Q: The target is a bacterial molybdopterin synthase sulfur carrier subunit: MWVKVKFFASLRELMNRADARVELPEGGSVEDVWLAASDGREKPANVLAAVNMEYVDFSAPVRDGDEVAFFPPVTGG

The starting binder is a nanobody, numbered sequentially along its chain rather than by an antibody scheme: QVQLVESGGGLVQPGGSLRLSCAASGFTSPILMMGWYRQAPGKQRELVARFNMYGSTGYADSVKGRFTISGDNAKNTVYLQMNSLKPEDTAVYYCNALAAADDDEDLSENYWGQGTQVTVSS

Modelled complex:
Amino acid sequence: MWVKVKFFASLRELMNRADARVELPEGGSVEDVWLAASDGREKPANVLAAVNMEYVDFSAPVRDGDEVAFFPPVTGG
Amino acid sequence: QVQLVESGGGLVQPGGSLRLSCAASGFTSPILMMGWYRQAPGKQRELVARFNMYGSTGYADSVKGRFTISGDNAKNTVYLQMNSLKPEDTAVYYCNALAAADDDEDLSENYWGQGTQVTVSS
């Protein structure tokens, strides 16, 4: 399956890119998308994720053609 | 040269057990996750079980409680313990590995084994 990935704010600098496209085997989760898009980089603490503009946890399933976005946590809680 | 070699398939009676192994070799980049997929004749390849470098596992609903994936991506070997086998588990089982890309313009790359036949028949 193919997944579109976007990195926001400080994550763009950490990943040295604002977006990516990753190919994963079917049945993957948001965590697996992070692994594929980051080449196995350790996930920063409190990173947030969204699938198709809806916030989800990292165990959420991802399907072909989904857009997965990653955000650092908001400042001030 | 990258290779994934499956072993452990065979013919077994319903209720029996099999243990599949997949040995990965020739990878120059870290393996991020490994997994097992299966394909029955006339059907699409489907996830059976996966294991990633963070230690997270995932299973198809049809195999939960019966199959266990184990291994370590750093050891380049993954196992599938299949218990309480049913005729509907009959399929070719494929090993998959997702490896980190060497080039920062390419992302992770998928590799597939040739498959091992599992047949569950009374």
């Amino acid at each position: 399956m193919w997944v579109k990935v976007k990195f926001f704010a400080s994550l763009r600098e950490l990943m040295n890119r604002a977006d990516a496209r990753v190919e994963l085997p079917e049945g993957g989760s948001v965590e697996d998308v992070w692994l594929a898009a980051s080449d196995g980089r350790e996930k920063p603490a409190n990173v947030l994720a969204a699938v198709n503009m809806e916030y989800v946890d990292f165990s959420a399933p991802v399907r072909d053609g989904d857009e997965v976005a990653f955000f650092p946590p908001v400042t001030g809680g | 040269q990258v290779q994934l070699v499956e072993s452990g398939g065979g013919l077994v009676q319903p209720g029996g057990s099999l243990r599949l192994s997949c040995a990965a070799s020739g990878f120059t980049s870290p393996i991020l996750m490994m997994g097992w997929y299966r394909q029955a004749p006339g059907k699409q390849r489907e996830l059976v079980a996966r294991f990633n470098m963070y230690g997270s596992t995932g299973y198809a609903d049809s195999v939960k409680g019966r199959f266990t994936i184990s291994g370590d991506n750093a050891k380049n070997t993954v196992y599938l313990q299949m218990n309480s086998l049913k005729p509907e588990d009959t399929a070719v089982y494929y090993c998959n590995a997702l490896a980190a890309a060497d080039d920062d313009e390419d992302l992770s790359e998928n590799y597939w084994g040739q498959g091992t036949q599992v047949t569950v028949s009374s």

Where do they meet?

A: The nanobody's CDR2 lies against the target's helix around Glu31 to Leu35, with CDR1 alongside, near Asp39. CDR3 reaches the target's Arg17 and the strand containing Val22 and Glu23, while framework residues cover the loop from Pro25 to Gly27. All structures and binding outcomes here are computational predictions, and none has been measured. Each step is compared with the parent, the best design up to that point.

Q: The first change is E105Y, in CDR3, where the glutamate only grazes the target's Arg17. What happens?

A: Computed binding is essentially unchanged, so the parent stays. The tyrosine finds no lasting contact, which suggests that one loosely placed side chain has replaced another.

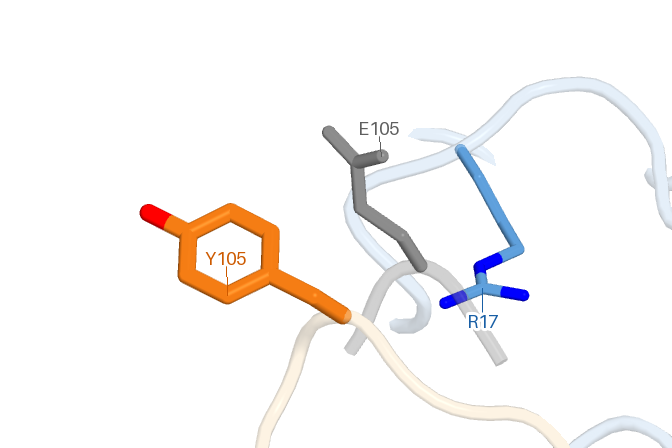
E105Y near the target's Arg17, with the old side chain in gray, the new one in orange and target residues in blue. The close-ups each come from a single predicted structure, whose polar contacts are dashed; the text follows the consensus of the predictions, so the two can differ.

Q: What about P30R? That CDR1 proline has no stable contact with the target.

A: It scores level with the parent and is not kept. Arg30 hydrogen-bonds to the backbone of the target's Asp39, but the binder's Arg50, Ala100 and Asn110 each lose a contact, perhaps cancelling the gain.

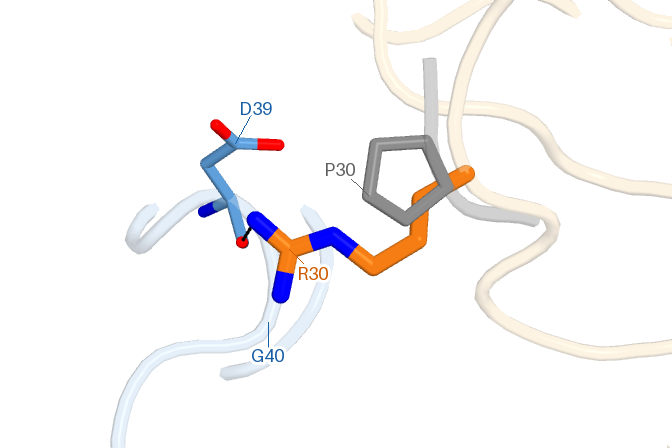
P30R with the target's Asp39 and Gly40.

Q: And D106Q, at a CDR3 aspartate that just brushes the target's Asp39?

A: The predicted effect is neutral, and the parent stands. Gln106 only skims the target's Trp2 and Glu23, while gains elsewhere come with losses. Removing this negative charge apparently achieves little by itself.

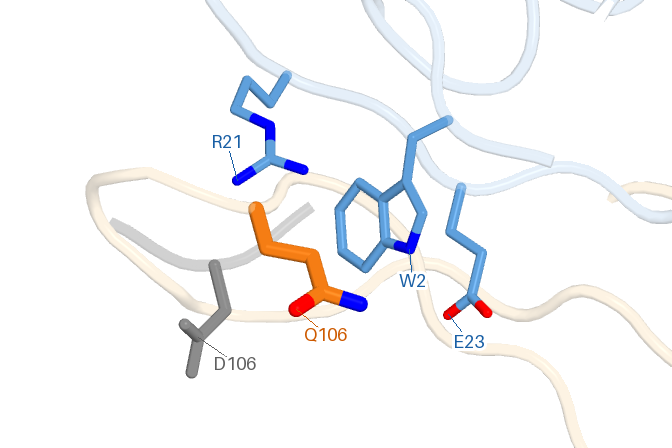
D106Q with the target's Trp2, Arg21 and Glu23.

Q: Suppose P30R and D106H go in together, replacing that same unengaged proline and lightly touching aspartate?

A: Computed binding goes up, and the pair becomes the parent. His106 rests against the target's Trp2, while Arg30 only brushes Asp39 and Gly40. Other contacts rearrange: the binder's Leu98 moves from the target's Ala36 to Leu24, and its Leu107 picks up Arg17. A histidine ring may suit the tryptophan and help seat CDR3. P30R alone was neutral, but D106H has not been tried alone, so the credit belongs to the pair.

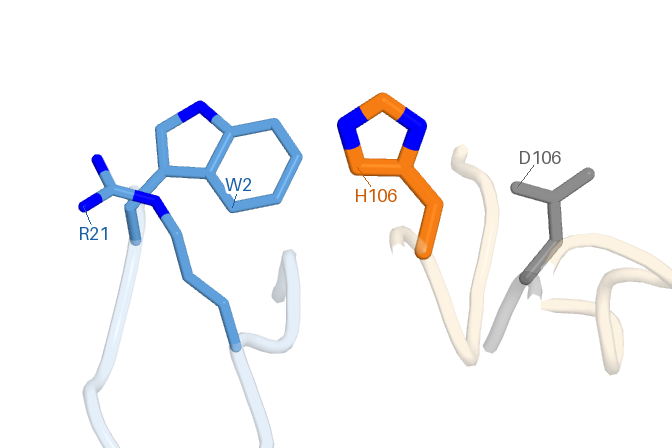
D106H with the target's Trp2 and Arg21.

Q: In CDR2, Arg50 forms a salt bridge with the target's Asp32 and a hydrogen bond to the Gly27 backbone. How does R50P fare?

A: It scores below the parent and is dropped. Pro50 holds no contact with the target. The binder's Asn52 also loses its hydrogen bonds to Glu31 and Asp32, and its Tyr54 loses the one to Trp34. Proline cannot replace the charge, and its rigid backbone probably disturbs the rest of CDR2.

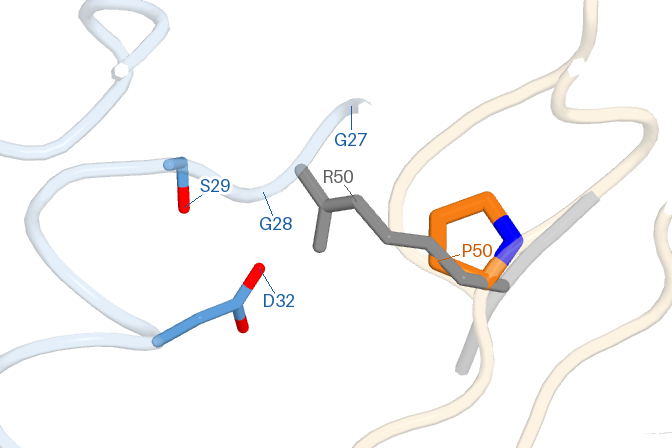
R50P with the target's Gly27, Ser29 and Asp32.

Q: Next come Y54E and N110A together. Tyr54, in CDR2, lies against the target's Glu31, Trp34 and Leu35, hydrogen-bonding to Trp34 and the Arg41 backbone. Asn110, in CDR3, rests on the target's Glu23 and Pro25. What is the result?

A: The predicted effect is strongly negative, and neither change is kept. The variant cannot be placed reliably on the target, so there are no new contacts to interpret. Trading an aromatic ring for an acid beside the target's Glu31 is plausibly costly, as is shortening Asn110, but this step cannot separate the two.

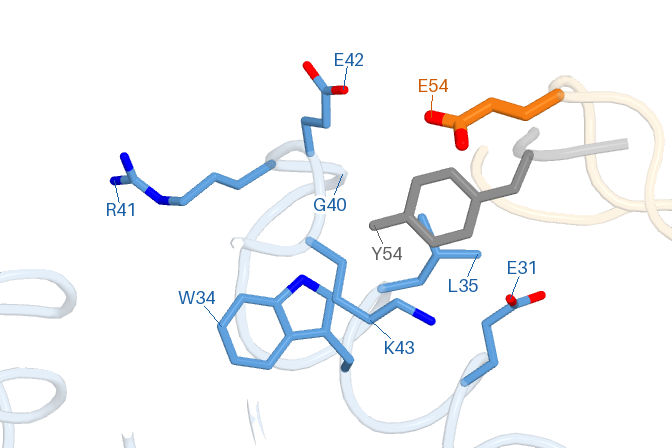
Y54E, overlaid on the parent's pose, with the target's Glu31, Trp34, Leu35 and Arg41.

Q: Leu32, in CDR1, touches the target's Leu35 and Asp39. What does L32F do?

A: This variant scores above the parent and replaces it. Phe32 keeps both contacts and adds the target's Ala36. Elsewhere a few contacts go, while the binder's Tyr54 gains Glu42 and Lys43 and its His106 gains Arg21. The broad ring likely covers the nonpolar end of the helix more fully than leucine does.

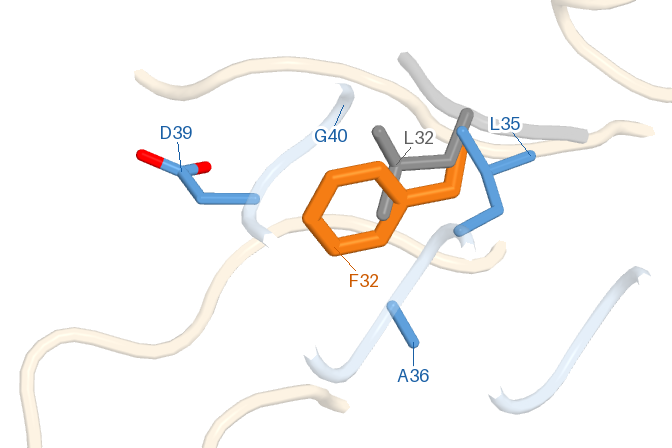
L32F with the target's Leu35, Ala36 and Asp39.

Q: With Phe32 spanning the target's Leu35, Ala36 and Asp39, what about F32V?

A: Computed binding goes down, so phenylalanine stays. Val32 reaches only Leu35. Taken with the leucine result, this suggests that the position needs reach as well as hydrophobicity.

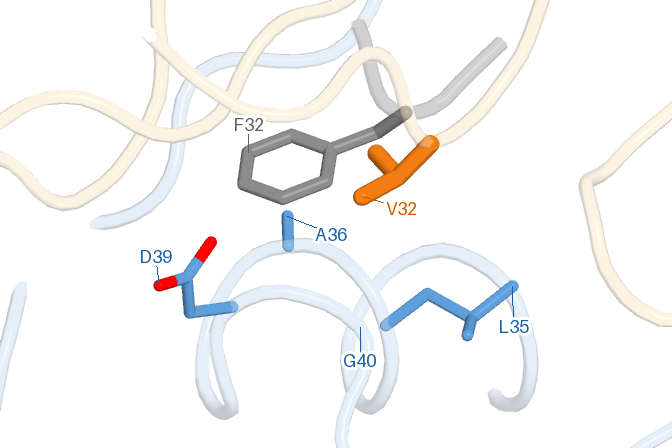
F32V with the target's Leu35, Ala36 and Asp39.

Q: Glu109, in CDR3, makes only glancing contact with the target's Glu23. Does E109Q matter?

A: The prediction hardly moves, and the change is left out. Gln109 is just as peripheral. The two acids are probably too loosely associated for neutralizing one to help.

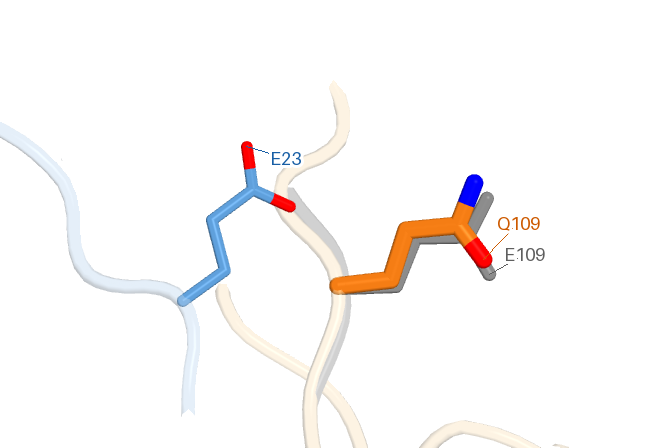
E109Q with the target's Glu23.

Q: How about L98H, where the CDR3 leucine sits against the target's Leu24 and Pro25?

A: It scores far below the parent and is discarded. No dependable binding pose emerges. A likely reason is that a polar, rigid ring fits poorly where leucine supplies a snug nonpolar contact.

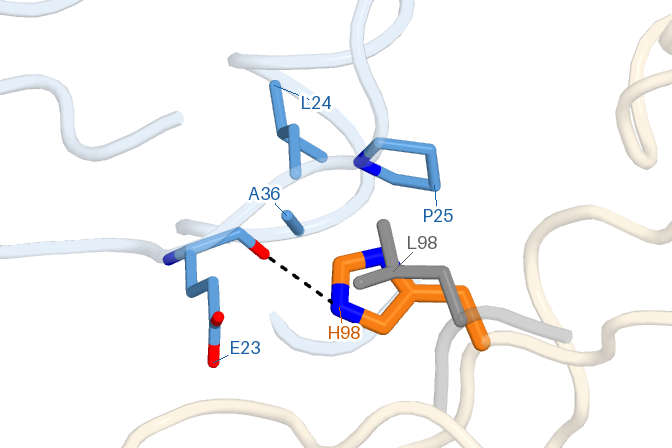
L98H with the target's Glu23, Leu24, Pro25 and Ala36.

Q: Tyr54 now touches the target's Glu31, Trp34, Leu35, Glu42 and Lys43, and still hydrogen-bonds to Trp34 and the Arg41 backbone. What follows from Y54F?

A: The predicted effect is negative, and tyrosine remains. Phe54 still meets Glu31, Leu35 and Glu42, but loses both hydrogen bonds and the packing against Trp34 and Lys43. Since only the hydroxyl is removed, that group appears to anchor the ring in place.

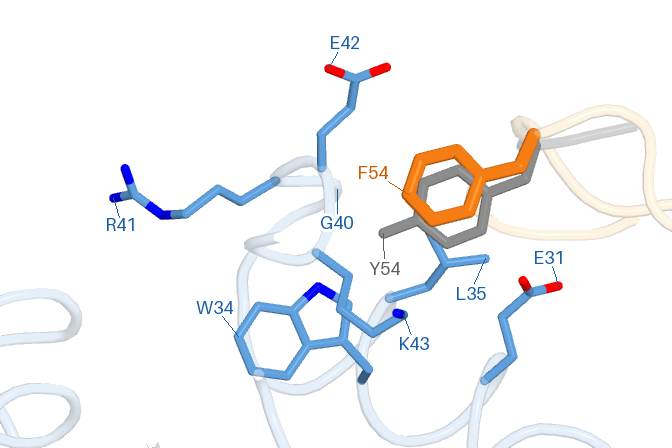
Y54F with the target's Glu31, Trp34, Leu35, Arg41 and Glu42.

Q: Leu107, in CDR3, nestles against the target's Arg17, Ala20 and Ala37, and its backbone hydrogen-bonds to that of Arg21. What happens with L107R?

A: Computed binding falls, and the parent is retained. Arg107 makes no lasting contact, and even the backbone bond disappears. A long, positive side chain probably suits neither the two alanines nor the like charge of Arg17.

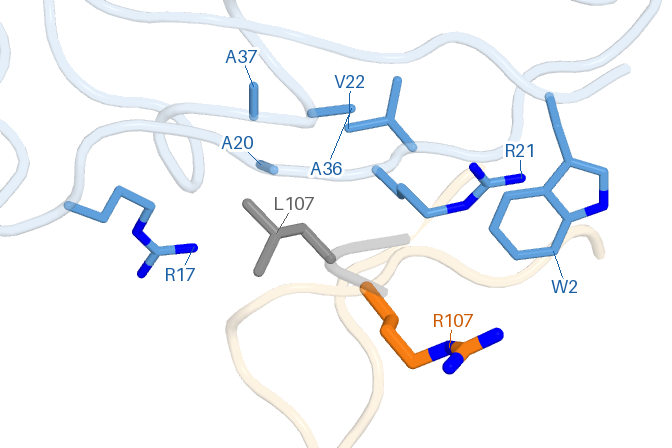
L107R with the target's Arg17, Ala20, Arg21 and Ala37.

Q: And L107Q, with the same leucine contacts as the starting point?

A: It also scores below the parent and is set aside. Gln107 keeps the backbone bond, hydrogen-bonds to the target's Arg17 and touches Ala20 and Val22, but no longer reaches Ala37. Both substitutions suggest that this spot prefers a nonpolar side chain, even over one that adds a hydrogen bond.

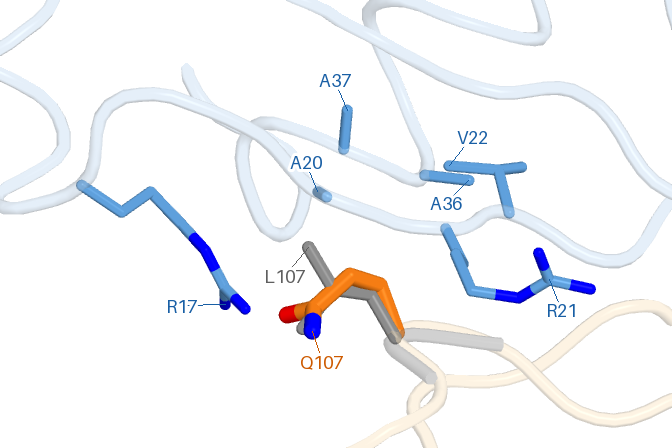
L107Q with the target's Arg17, Ala20, Val22 and Ala37.

Q: Next door, Ser108 hydrogen-bonds to the backbone of the target's Glu23. What does S108D give?

A: The effect on predicted binding is negative, so serine stays. Asp108 keeps the bond and presses against the target's Val22, Glu23 and Ala36, while the binder's Leu98 loses its hold on Leu24 and Pro25. Squeezing a charge between nonpolar residues and another acid may cost more than the extra contact returns.

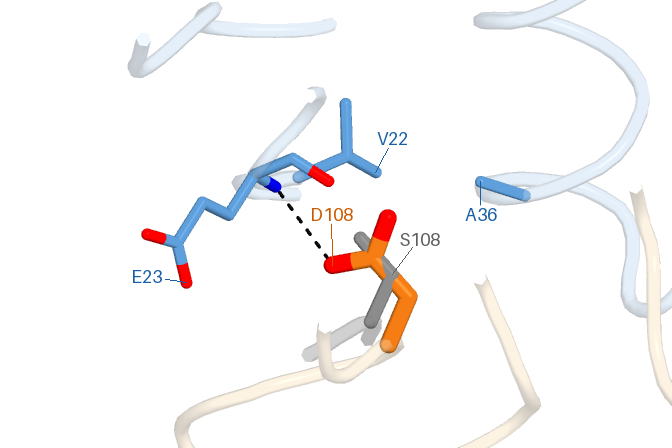
S108D with the target's Val22, Glu23 and Ala36.

Q: Asn110 now hydrogen-bonds to the target's Glu23 through both backbone and side chain, and lies against Glu23 and Pro25. How does N110K turn out?

A: Computed binding goes down sharply, and the change is rejected. Lys110 keeps the backbone bond, forms a salt bridge with Glu23 and touches Glu23, Leu24 and Pro25, while the binder's Trp112 loses Pro25. The longer chain may crowd that area, but the contacts do not account for so large a drop.

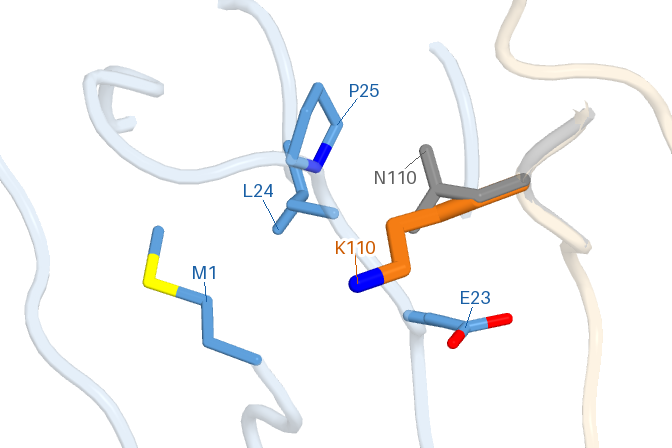
N110K with the target's Glu23, Leu24 and Pro25.

Q: What about E105Y on the current parent, where the backbone of Glu105 hydrogen-bonds to that of the target's Arg21?

A: Here it scores above the parent and is kept. Tyr105 preserves the backbone bond and lays its ring against the target's Asp19, Ala20 and Arg21. The same change was neutral in the starting design. The intervening changes seem to have settled CDR3 along the target's strand, giving the ring a surface to rest on.

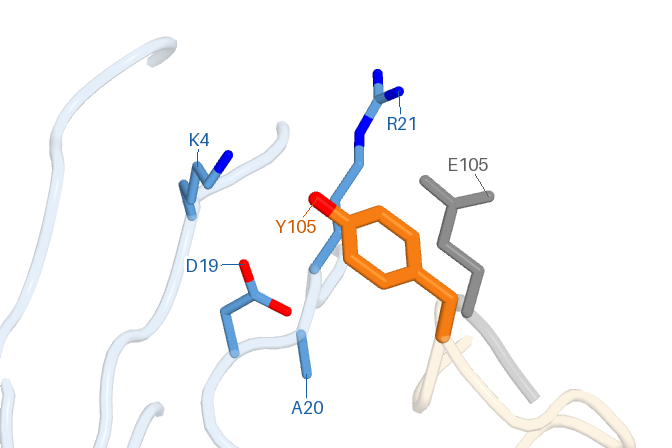
E105Y with the target's Lys4, Asp19, Ala20 and Arg21.

Q: Which design comes out best overall?

A: The one carrying P30R, L32F, E105Y and D106H. It scores far above the start, with a confidently predicted interface in which Arg30 now forms a salt bridge with the target's Asp39.

Its sequence is: QVQLVESGGGLVQPGGSLRLSCAASGFTSRIFMMGWYRQAPGKQRELVARFNMYGSTGYADSVKGRFTISGDNAKNTVYLQMNSLKPEDTAVYYCNALAAADDDYHLSENYWGQGTQVTVSS

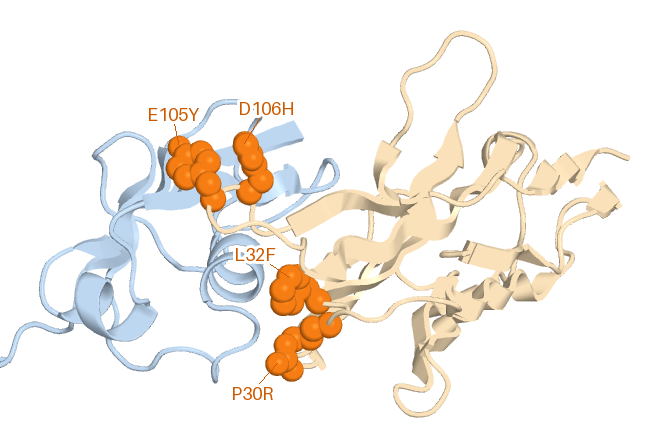
The final complex, with the target in pale blue, the binder in pale orange and the side chains that differ from the start as orange spheres.

Q: So what does this target want from a binder?

A: Along the target's helix, the predictions favor a large aromatic at binder position 32, covering Leu35 and Ala36. They also favor arginine at 50, paired with the target's Asp32, and tyrosine at 54, whose hydroxyl can reach Trp34 and the Arg41 backbone.

In CDR3, they favor leucine at 98, against the target's Leu24 and Pro25, and at 107, against Ala20 and Ala37. Compact, neutral polar residues, Ser108 and Asn110, suit the stretch beside the target's Glu23. Tyrosine at 105 helps once the loop pairs with the target's strand at Arg21, and Arg30 and His106 are supported as a pair.

The predictions argue against proline at 50, a small side chain at 32, losing the hydroxyl at 54, polar replacements at 98 or 107, aspartate at 108 and lysine at 110. An added hydrogen bond or salt bridge does not by itself raise computed binding, and a change that is neutral in one parent can pay off in another.